Mutating a minibinder against an MPN domain-containing protein

The target is an MPN domain-containing protein from Lactobacillaceae.

Target sequence: MKQIGTKTEGQTKLTIGTQAGSSRTVGIALSDEMSDLRQETLLLLALNVKNQVVARCEVFRGTVDACVAHPRDVFYQAIVANAARVIVAHNHPSGLAKPSPSDQEFGQRLWLAGQLLGIELLDCFIVGRHSYFSFGEHDLFNAVTLPEILAEKDTATS

Starting binder: MSERAAAERALRIWRERSEELLRIAAGSSEEQRARLRFFLDLLRPPEDEEAIREYLEMLFKREEVAAENFRKYGLPDVGDAYLDMMRELKQ

In silico complex, binder last:
């Protein structure tokens, strides 16, 4: 239960029951929450069909820039939370919100997974120092070609 | 059937049917086969007995979306076989 004082800029979180609004509103809230984190943290916001937050899950904390997070880990948590839709975010302790090529691939893989599973990924955010980068605002779900996302090193030819 | 036996049955069906889907796609392009492998790896059910049941129920509700996506990817026979896999898992 959220009480008085939880809505301040420095403590503004997308708490249970909060309506996820525009990408700007969500991005600002995530920036306020995650800008001070010293470790990369991957956060899942599970939403109902009305885009209200029903669960918050820290899927991974640590060195996320090594791309150790897998879309399956995100969507397992989404199923446990009974999500209709999801928003995913992670922070860059460096303070730069710009996605790396690995971040772009991960976001695209999340989007494809959501489309197949019927749990829509509404947006993916990178959080920097008092800043955010929204994949939706930058059309990145359509920017990376599927061959790059699906590429594998060890392909049998027989 | 106990929860453990049901989970083991579901995982066996998933594995065997996944192999069938890959065989159906053997004549498809490398990109289409890679896409299928990505989806099968992503969708692989968890081994946890409670989680697998909830997970499969989600897949059942959205099975037609998945099959339609396979059709759009140029894999309509895979889409049909995927629905057969869902049907077997429901039994």

Every complex described here is a computer model, and every binding outcome is a prediction drawn from those models, with nothing measured.

1. R35->L, in binder helix 2, scores far above the starting binder and becomes the working design. The arginine only grazes the target's L146 and L150, whereas leucine settles against target L112, L116 and L150. An all-leucine patch probably accepts a hydrocarbon side chain much more readily than a charged one. Elsewhere, binder R44 picks up contact with target R72, and binder R62 moves its hydrogen bond from the backbone of target G118 to that of A83.

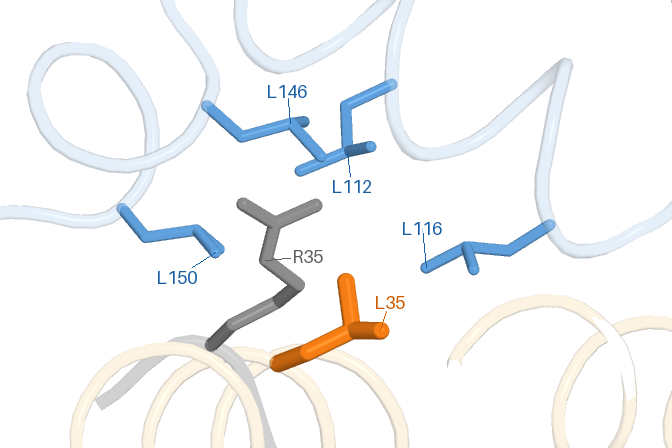
R35->L beside target L112, L116, L146 and L150, with the old side chain in gray, the new one in orange and target residues in blue. Here and below, any dashes link polar atoms that lie close in one sampled model; the discussion ignores those that don't recur across predictions.

2. A6->Y, in helix 1, comes out level with the working design and is not kept. Neither side chain holds a contact with the target, so the added ring seems to have nothing to work with.

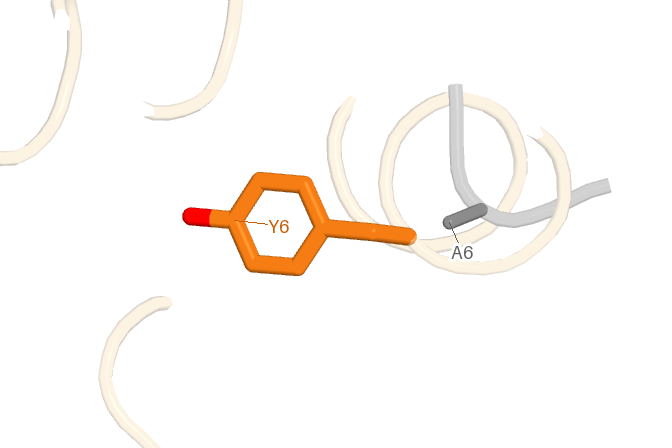
A6->Y, with no target residue near enough to draw.

3. L42->R in helix 2 and R44->K in the following loop together fall far behind in the prediction. Leucine lies against target P71, F75, A113 and L117, while its replacement merely skims H70 and P71. Binder R44 rests on target R72 and makes a backbone hydrogen bond to it despite their like charges; lysine hardly reaches it. The binder also shifts position, and the pair alone cannot tell us how to divide the blame.

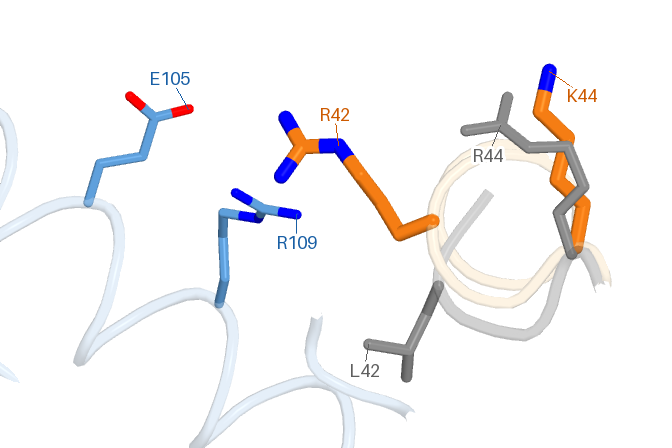
L42->R and R44->K near target E105 and R109, with the old binder overlaid on the new pose.

4. L42->R by itself scores below the working design. Leucine's packing gives way to glancing contacts with target R72, D73, F75 and F106, and binder F38 loses target L112, L116 and L150. A long, charged side chain appears to suit this largely nonpolar spot poorly. The drop is smaller than in round 3, suggesting that R44->K adds to the damage there.

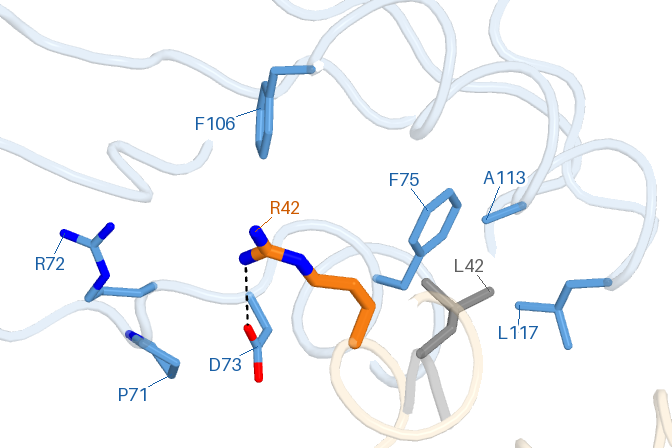
L42->R among target P71, R72, D73, F75, F106, A113 and L117.

5. With A51->W, in helix 3, the design comes out behind. Alanine and tryptophan both just brush target Y76, so the contacts do not explain the loss.

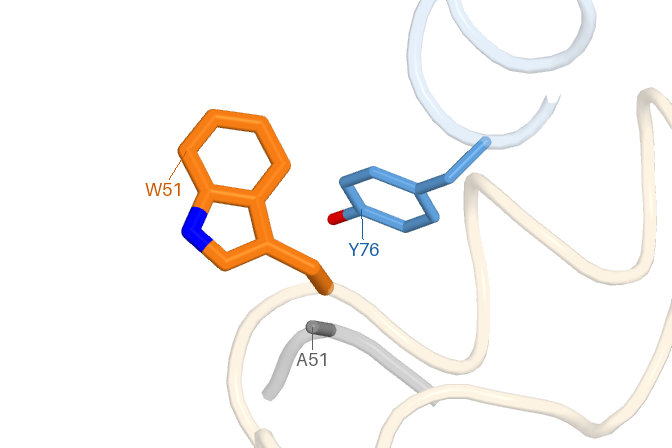
A51->W next to target Y76.

6. R62->S, in helix 3, scores below the working design. Arginine hydrogen-bonds to the backbone of target A83 and lies against I119, while serine manages only a faint contact with L117. It is probably too short to do the same job. A new hydrogen bond from binder E54 to target Y76 does not make up the difference.

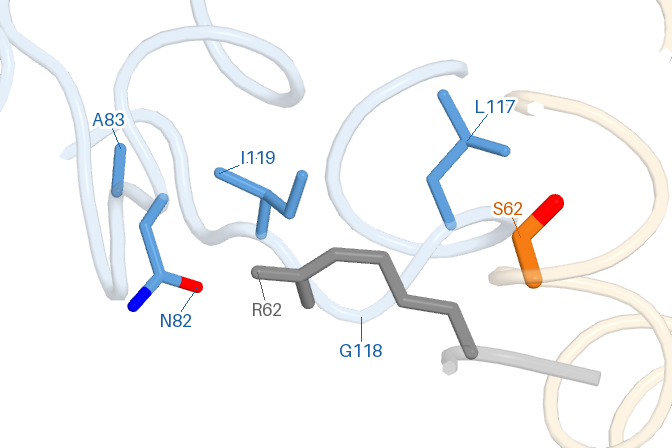
R62->S with target N82, A83, L117, G118 and I119.

7. L42->V and L43->A, both in helix 2, come out ahead in the prediction, and both join the working design. Valine retains only target A113 from leucine's partners, and alanine nearly lets go of target L117, which binder F39 now contacts. Smaller nonpolar side chains may let the helix seat more comfortably, but the thinner contacts offer no clear explanation, and neither mutation can be credited alone.

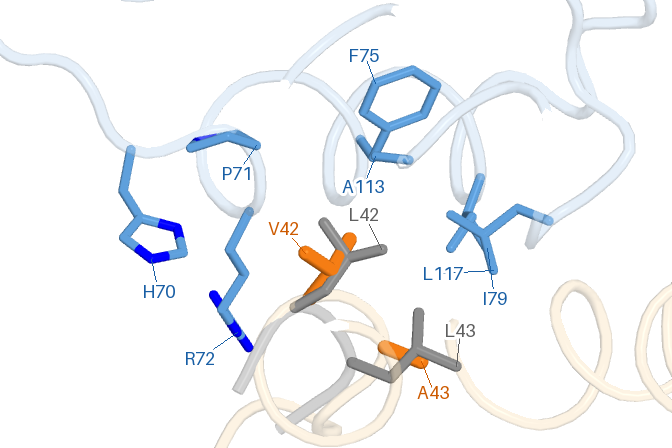
L42->V and L43->A with target H70, P71, R72, F75, I79, A113 and L117.

8. A66->G, in helix 3, leaves the prediction essentially unchanged, so alanine stays. Both residues only graze target L116, which suggests the methyl group contributes little.

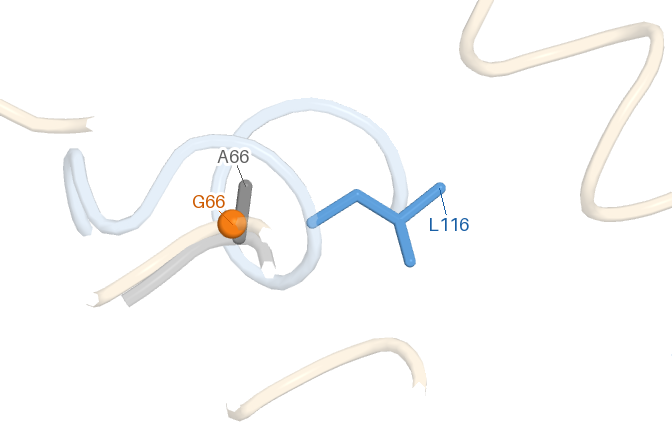
A66->G beside target L116.

9. F39->Q in helix 2, combined with R44->D in the loop, scores far below the working design. Phenylalanine's packing against target L116 and L117 disappears, as do arginine's contacts with target R72. Neither new residue holds on to the target, and the binder adopts a different pose. Aspartate might look like a natural partner for R72, yet no salt bridge forms in the model. Either mutation, or both, could be responsible.

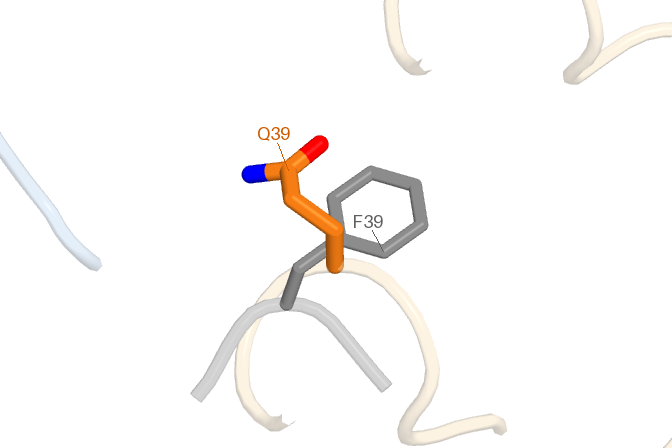
F39->Q, with the old binder overlaid on the new pose and no target residue near enough to draw.

10. D41->E, in helix 2, roughly ties with the working design and is set aside. Aspartate's hydrogen bond to target H70 becomes light contact with H70 and R72, while binder V42 gains target F75. The bond may matter little, or the new packing may offset its loss.

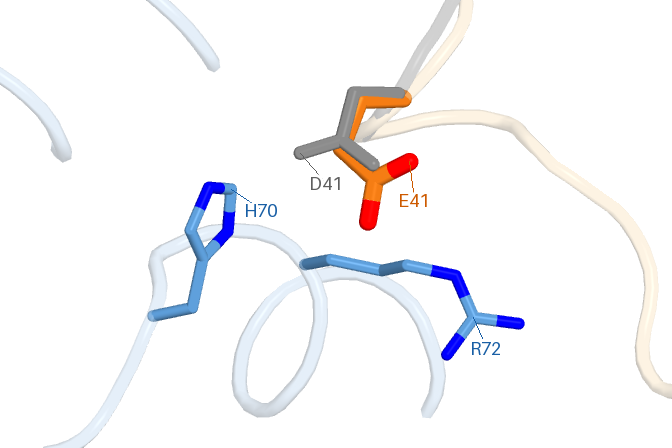
D41->E near target H70 and R72.

11. A66->I scores above the working design and is carried forward. Where alanine scarcely meets target L116, isoleucine packs against L117, and binder L35 regains target L112 and L150, which it lost in round 7. The larger hydrophobic side chain plausibly fills space beside the target's leucines.

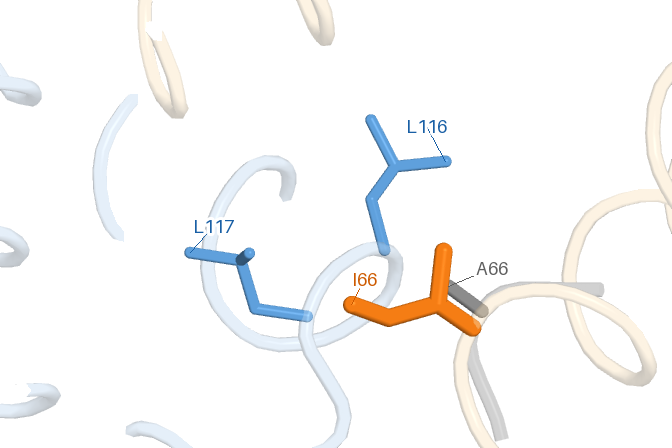
A66->I with target L116 and L117.

12. Y73->H, in helix 3, makes no real difference to the prediction, and tyrosine remains. Tyrosine rests against target L116 and L146, while histidine only brushes them, so that packing appears dispensable.

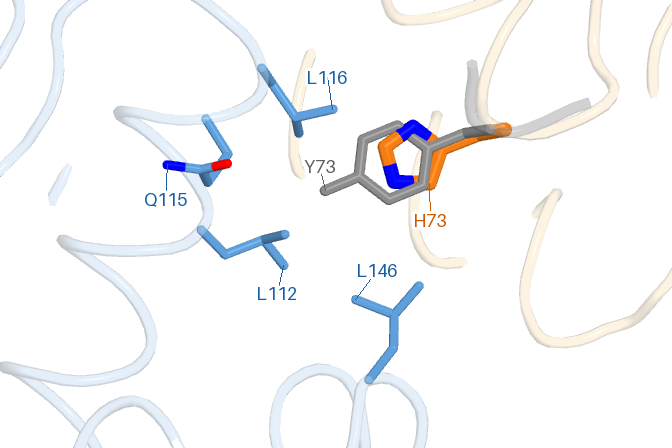
Y73->H with target L112, Q115, L116 and L146.

13. F38->W, in helix 2, comes out behind. Phenylalanine nestles among target P71, R109, L112, A113, L116 and L150. Tryptophan adds H70 but gives up A113 and L116, probably because the larger ring system cannot sit the same way in this pocket.

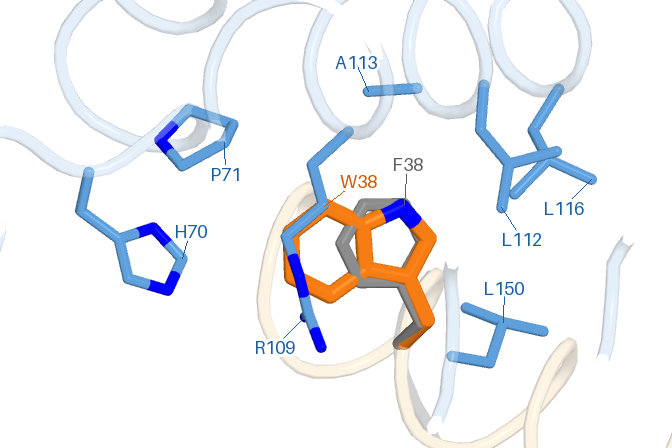
F38->W among target H70, P71, R109, L112, A113, L116 and L150.

14. R37->Y in helix 2 plus L59->W in helix 3 lands far below the working design. Position 37 has no lasting target contact with either side chain. At 59, tryptophan keeps leucine's contact with target I79 and adds L117, while binder M58 loses target V80 and binder E31 loses target L146. Crowding by tryptophan is one possible reading, but an effect from position 37 cannot be excluded.

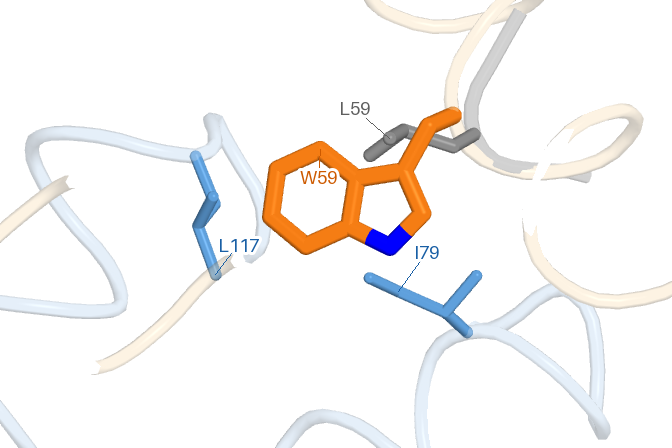
L59->W beside target I79 and L117.

15. D41->E, now in a binder carrying I66, again scores about even and is not adopted. This time glutamate preserves the hydrogen bond to target H70 and also leans against that residue. Either acidic side chain seems to serve.

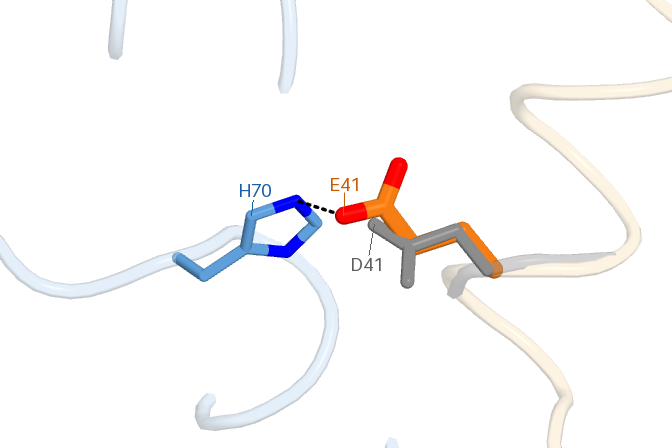
D41->E next to target H70.

16. I66->V comes out on a par with the working design, which keeps isoleucine. Both pack against target L117. Taken with rounds 8 and 11, this suggests that a branched nonpolar side chain reaching L117 is what helps, and valine is big enough.

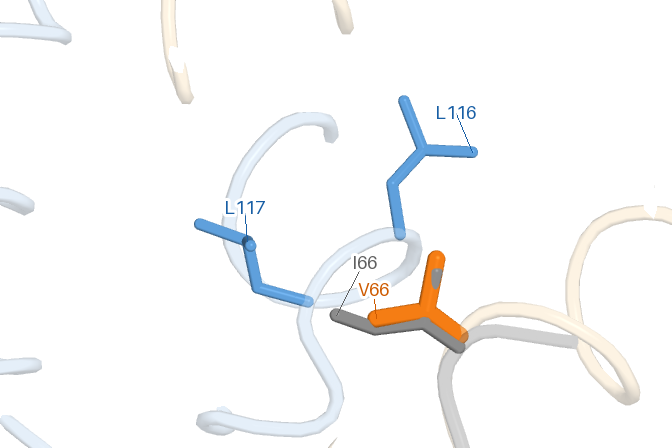
I66->V with target L116 and L117.

17. F38->I in helix 2 and P45->Y in the loop finish far behind in the prediction. Isoleucine reduces phenylalanine's broad packing to slight contact with target L112 and A113. Proline's backbone hydrogen bond to target R72 is lost too, and tyrosine finds no steady partner. An underfilled pocket and a loosened loop are both plausible causes, and this round does not separate them.

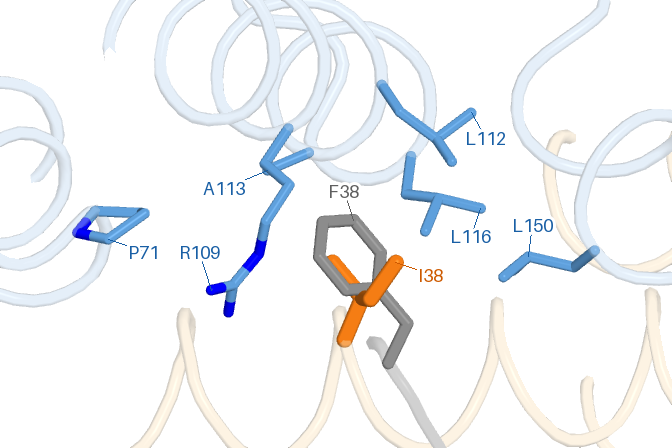
F38->I among target P71, R109, L112, A113, L116 and L150.

The best design overall is the working design from round 11. It carries R35->L, L42->V, L43->A and A66->I, scores far above the starting binder, and has a confidently predicted interface.

Final binder: MSERAAAERALRIWRERSEELLRIAAGSSEEQRALLRFFLDVARPPEDEEAIREYLEMLFKREEVIAENFRKYGLPDVGDAYLDMMRELKQ

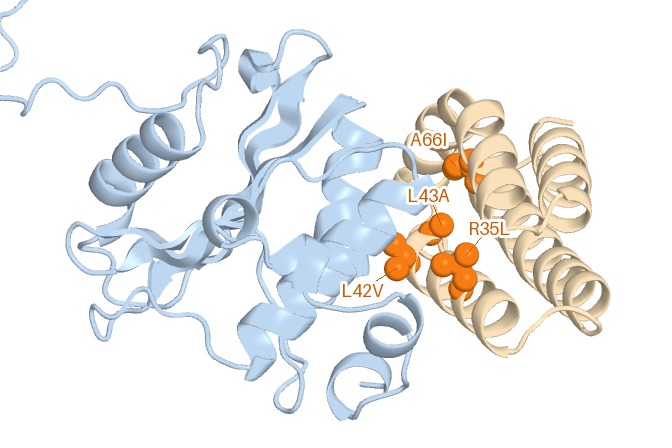
The whole final complex, with the target in pale blue, the binder in pale orange and the side chains changed from the start as orange spheres.

For this target, the predictions favor well-fitted nonpolar side chains over the surface formed by its L112, A113, L116, L117 and L150. On binder helix 2, that means leucine at 35, the largest single gain, and phenylalanine at 38, with F39 alongside on target L116. Positions 42 and 43 do better as a valine and alanine pair than as two leucines. On helix 3, position 66 favors isoleucine or valine against target L117, while binder Y55, M58 and L59 cover the area around target I79.

Among polar contacts, the predictions favor keeping binder R62, which reaches the backbone of target A83. Binder R44 and P45 make backbone hydrogen bonds to target R72 and also look worth keeping, although each is only ever changed alongside another mutation. There is more freedom at binder position 41 (aspartate or glutamate) and 73 (tyrosine or histidine).

The predictions argue against arginine at binder positions 35 and 42, serine at 62, and tryptophan at 38 or 51. They strongly disfavor the pairs L42->R with R44->K, F39->Q with R44->D, R37->Y with L59->W, and F38->I with P45->Y. Fit appears to count for more than bulk, since every variant that adds a tryptophan comes out behind.